The target was the winged helix DNA-binding protein from Actinomycetes: MDDKLEVAMKEAVSAVPAQPESVDWLTFARDRRDDGNTTMFMAMRSVMRLQQHMTSVLERELKEHFEMNLTDFLMLKTLQMSDDGTRLLSRVAWHLLVHATTVTIATDRLEVRGLLYRHAHPRDRRARCVTITEEGRAVVDSATEKLGGCGFGMPGLDAGTARTLVELLAPVRRTAGDLDRSH

The starting antibody Fv, numbered sequentially along each chain: VH: EVQLVESGGGLVQPGRSLRLSCTASGFNFRFYRMSWVRQAPGKGLEWVAEIDFGVDGAHTEYAESVKGRFTISRDDSKSIVYLQMNSLRTEDTALYYCTRVEEHESYRGGLAYYYMDVWGKGTTVTVSS VL: DIQMTQSPSSVSASVGDRVTITCRASQSISTYLNWYQQKPGKAPKLLIYAASSLQSGVPSRFSGSGSGTDFTLTISSLQPEDFASYFCQQDYEGSYTFGGGTKVEME

None of these binders was made or assayed, so all structures and outcomes are predictions.

The first mutant was H:F31->H + L:G94->D (H: and L: mark the heavy and light chains, and target residues have no prefix). H:F31 in CDR-H1 lay against A93, W94 and L97, its backbone hydrogen-bonded to R181, while the backbone of L:G94 in CDR-L3 bonded to R126. The pair ranked worse than the start and was dropped. No reliable pose emerged, and neither mutation could be blamed individually.

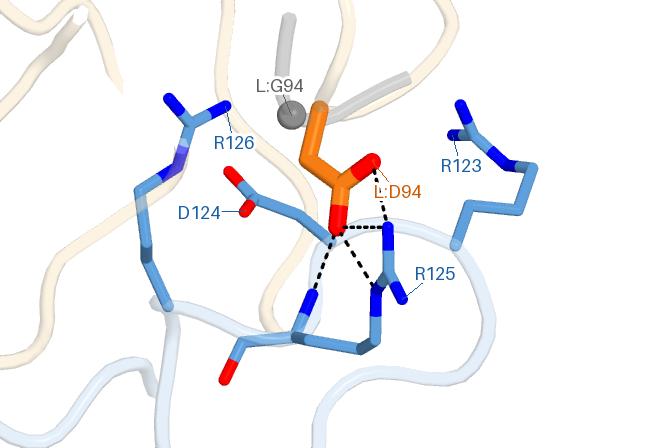
L:G94->D near R123, D124, R125 and R126, with the old side chain gray, the new one orange and target residues blue. The close-ups each come from a single predicted structure, whose polar contacts are dashed; the text goes by what most predictions agree on, which may be fewer bonds.

H:F31->V changed only the ring resting on A93, W94 and L97. This mutant was predicted to bind more weakly than the start. Its placement was uncertain, but valine was probably too short to cover that hydrophobic patch.

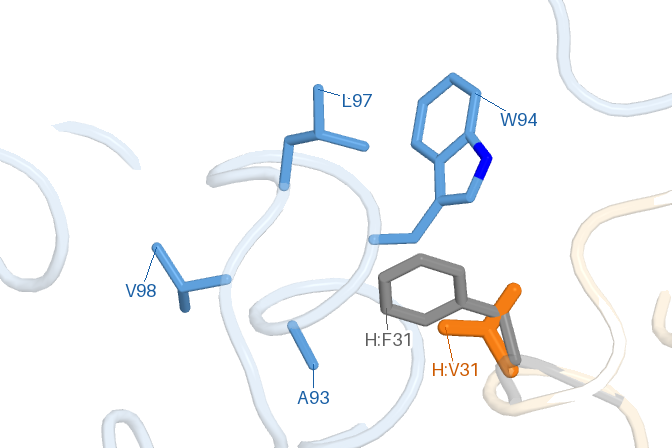
H:F31->V laid onto the earlier design's pose, with A93, W94, L97 and V98.

L:E93->Y replaced a CDR-L3 glutamate that grazed R123. The ranking hardly moved, and the start was kept. The tyrosine packed against R123, but H:L111 lost contact with P122, so gain and loss may have cancelled.

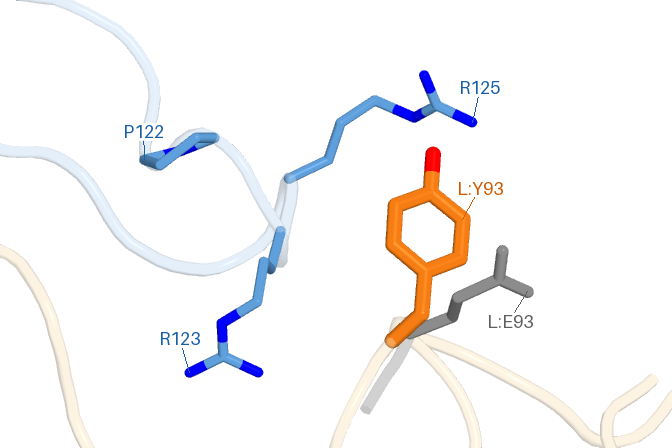
L:E93->Y with P122, R123 and R125.

L:Q55->N shortened a CDR-L2 side chain that had no consistent contact with the target. The predicted effect was neutral, and glutamine stayed. Asparagine found no partner either. Elsewhere, H:E61 gained a salt bridge to R125, perhaps offsetting the loss of H:R33's packing on R126 and H:E105's hydrogen bond to the L88 backbone.

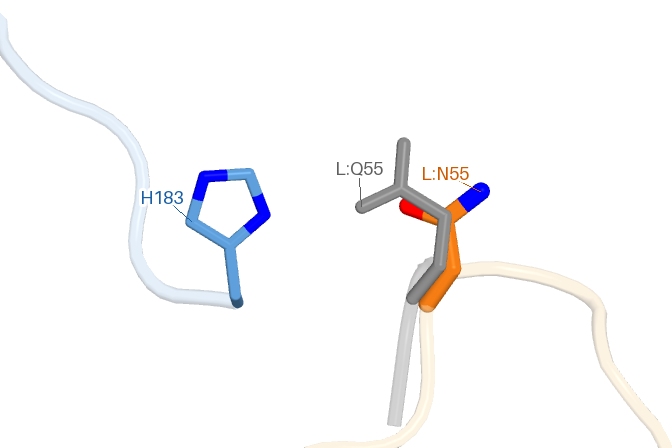
L:Q55->N with target residue H183.

In CDR-H3, H:Y107->R exchanged a tyrosine that brushed D83. It ranked better and became the best design so far. The arginine's contact with D83 was just as marginal, so direct contacts did not explain the gain. Longer-range attraction to the acidic loop bearing D83 and D84 was one possibility.

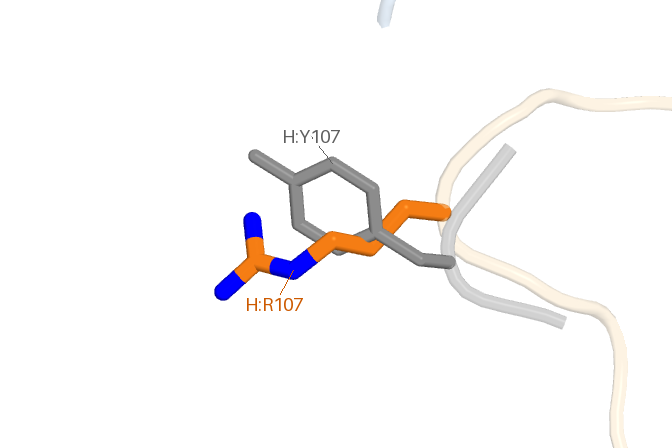
Close-up of H:Y107->R.

H:Y114->M took away another CDR-H3 ring, in light contact with L88, D124 and A127. The predicted effect was strongly negative, and the mutant, which could not be placed reliably, was discarded. Such faint contacts hardly accounted for so large a loss; the tyrosine may have braced the long loop in a way flexible methionine could not.

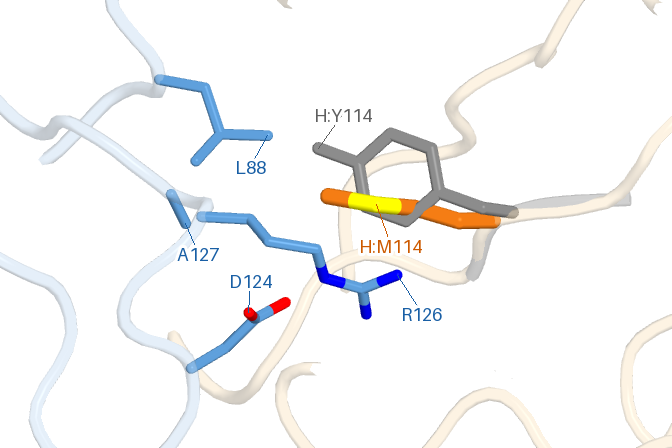
H:Y114->M with L88, D124, R126 and A127.

Next came H:R33->Q + L:Y96->E. H:R33 in CDR-H1 formed a salt bridge with D124 and lay against R126 despite their like charges, while L:Y96 in CDR-L3 skimmed R126. The mutant ranked far worse than the best design so far and gave no dependable pose. Neutral glutamine could not have kept the salt bridge, a plausible cause, though trading the tyrosine ring for a carboxylate may also have mattered.

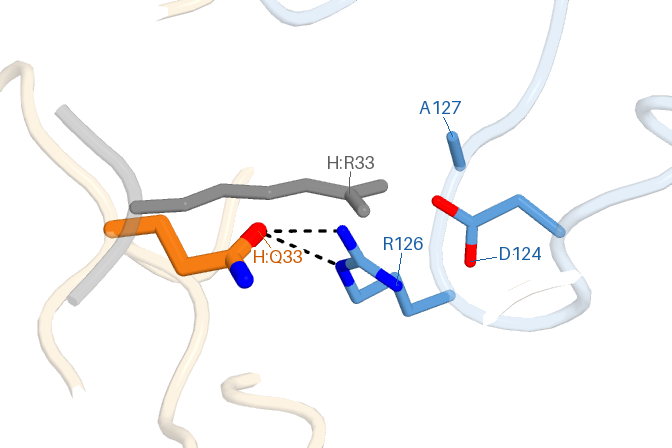
H:R33->Q with D124, R126 and A127.

H:E105->V altered a CDR-H3 glutamate that packed against R87, L88 and R91, paired with the charge of R87 and hydrogen-bonded to the L88 backbone. This mutant was predicted to bind much more weakly and was set aside. Its contacts were uncertain, but a small nonpolar side chain presumably had little to offer this arginine-flanked site.

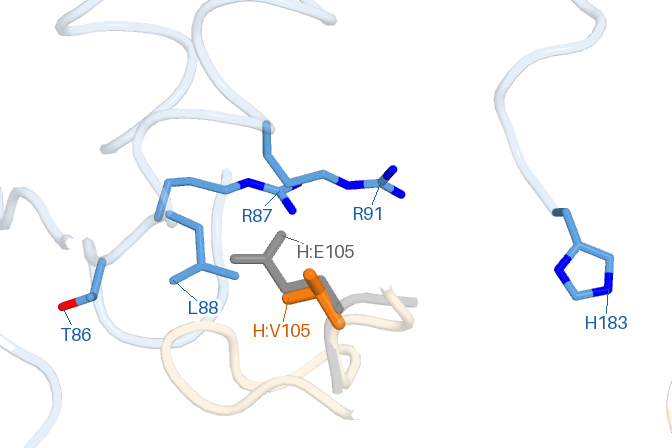
H:E105->V with T86, R87, L88 and R91.

L:Y92->Q removed a CDR-L3 ring lying against R123, at a position whose backbone also bonded to that arginine. It ranked about level with the best design so far and was not adopted. Glutamine kept only a glancing contact with R123, suggesting that the lost interactions contributed little.

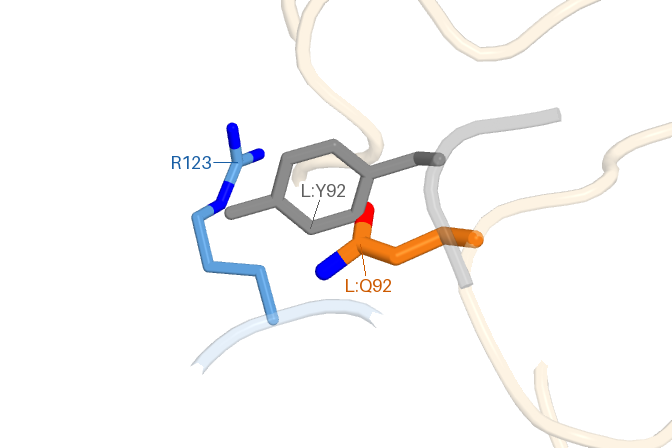
L:Y92->Q beside R123.

In CDR-H2, H:D52->S + H:G54->L changed residues that only just reached R126 and A100, respectively. The predicted effect was positive, and both were carried forward. The serine packed against R126 and hydrogen-bonded to its backbone, while the leucine remained at the edge of A100. H:V55 gained contact with A93 as H:F31 lost it, and H:D56 gave up its hydrogen bond to T104 and salt bridge to R118. The loop seemed to have settled into a better fit, though neither mutation could be credited alone.

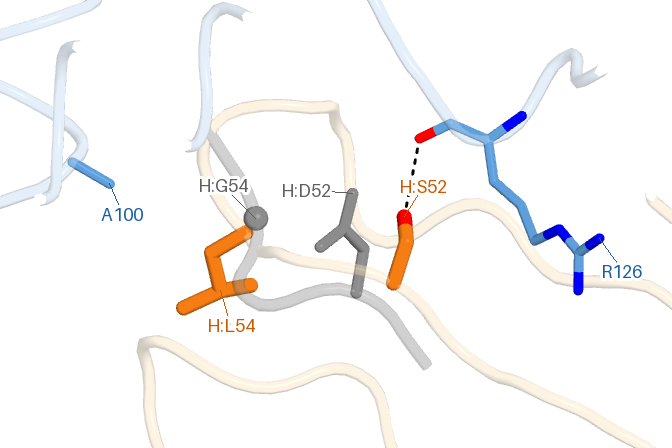
H:D52->S + H:G54->L with A100 and R126.

L:S95->T added a methyl group to a CDR-L3 residue on the fringe of R126. Predicted binding was essentially unchanged, so serine stayed. Threonine was equally peripheral, which probably explained the indifference. Meanwhile, L:Y32 gained packing against R123, and H:S52 lost its bond to the R126 backbone.

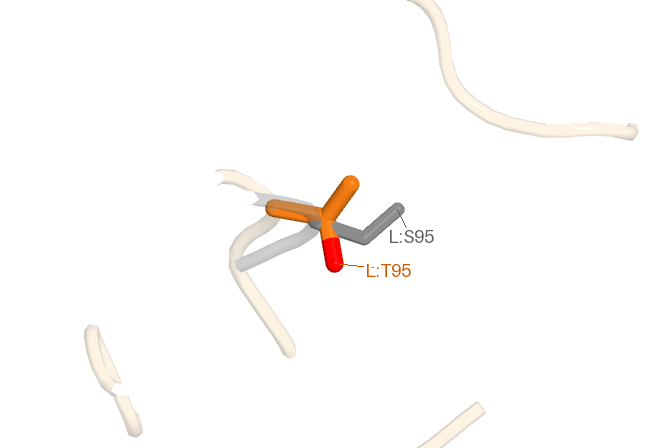
Close-up of L:S95->T.

H:F53->L replaced the CDR-H2 phenylalanine that sat on S90, in a target helix. The mutant was predicted to bind more tightly and became the best design so far. Leucine kept the S90 contact and H:F31 regained A93, although the bond from H:S52 to the R126 backbone disappeared. The smaller side chain may have let its neighbors sit closer to the helix.

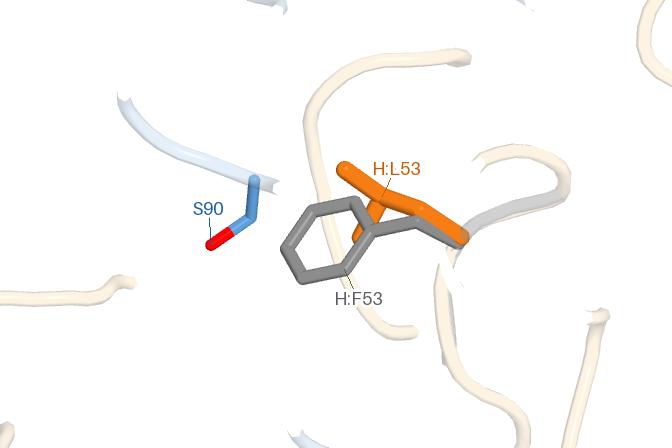
H:F53->L beside S90.

H:R30->Y + L:Y32->F changed a CDR-H1 arginine hydrogen-bonded to the V98 backbone and a CDR-L1 tyrosine hydrogen-bonded to R123. The combination ranked worse and was dropped. H:Y30 made no lasting contact, and L:F32, lacking the hydroxyl, merely brushed R123. H:T60 and H:E61 picked up contacts with R125, while H:D56 lost its backbone bond to R128. The missing hydrogen bonds likely outweighed the gains, but each mutation's share was unknown.

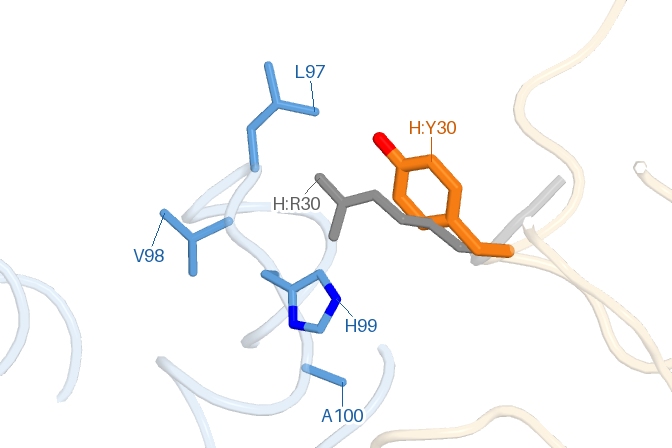
H:R30->Y with target residues L97, V98, H99 and A100.

H:F31->T + H:G57->N replaced the ring covering A93, W94 and L97, along with a CDR-H2 glycine that grazed R128. The predicted effect was negative, and neither was kept. Threonine retained W94 and the backbone bond to R181, and added a side-chain bond to R181, but lost A93 and L97. Asparagine scarcely reached R128, and H:D56 rearranged its hydrogen bonding to that residue. Reduced hydrophobic coverage would fit all the H:F31 mutants, although only valine was tried alone.

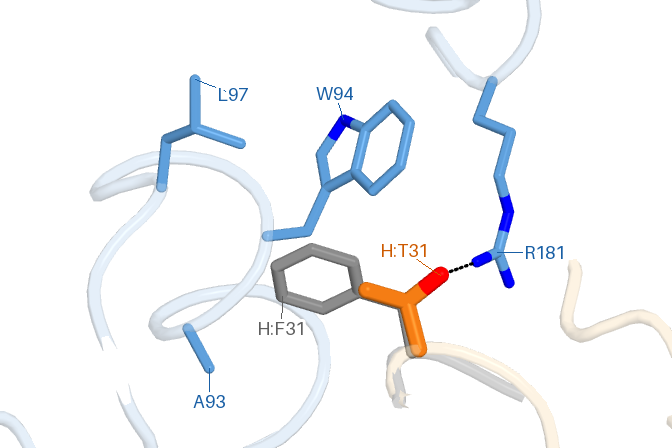
H:F31->T with A93, W94, L97 and R181.

The best design overall carried H:D52->S + H:F53->L + H:G54->L + H:Y107->R and ranked far better than the start, with a confidently predicted interface: VH: EVQLVESGGGLVQPGRSLRLSCTASGFNFRFYRMSWVRQAPGKGLEWVAEISLLVDGAHTEYAESVKGRFTISRDDSKSIVYLQMNSLRTEDTALYYCTRVEEHESRRGGLAYYYMDVWGKGTTVTVSS VL: DIQMTQSPSSVSASVGDRVTITCRASQSISTYLNWYQQKPGKAPKLLIYAASSLQSGVPSRFSGSGSGTDFTLTISSLQPEDFASYFCQQDYEGSYTFGGGTKVEME

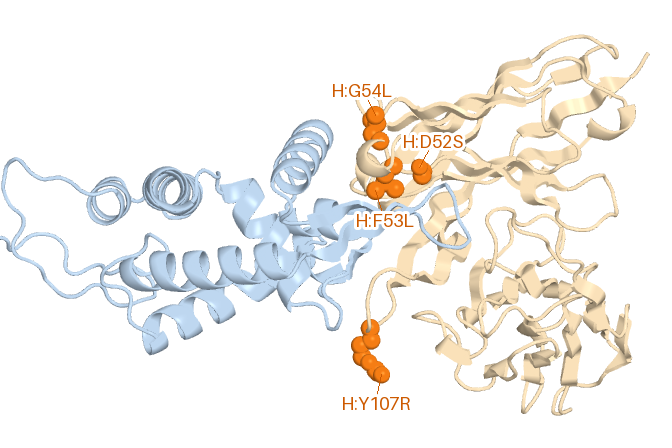
The final complex, with the target pale blue, the binder pale orange and side chains that differ from the start as orange spheres.

Against this target, the predictions favored carboxylates facing its arginines. The best evidence was for H:E105 on R87; the modelled pairs of H:E50 with R126, H:E61 with R125, H:E102 with R181 and H:E103 with R91 were never varied. Arginines in turn met the acidic loops, with H:R33 on D124, H:R108 on D84 and H:R107 near D83.

The nonpolar surface was best served by phenylalanine at H:31, over A93, W94 and L97, and by an aliphatic CDR-H2 tip following H:S52, with H:L53 on S90, H:L54 on A100 and H:V55 among L89, A93, A100 and V103. The predictions argued against shrinking H:F31, making H:E105 nonpolar or giving up the H:Y114 ring, however faint its contacts. Less certainly, since they were changed only in paired mutations, H:R33, H:R30 and L:Y32 were best left with their polar contacts intact.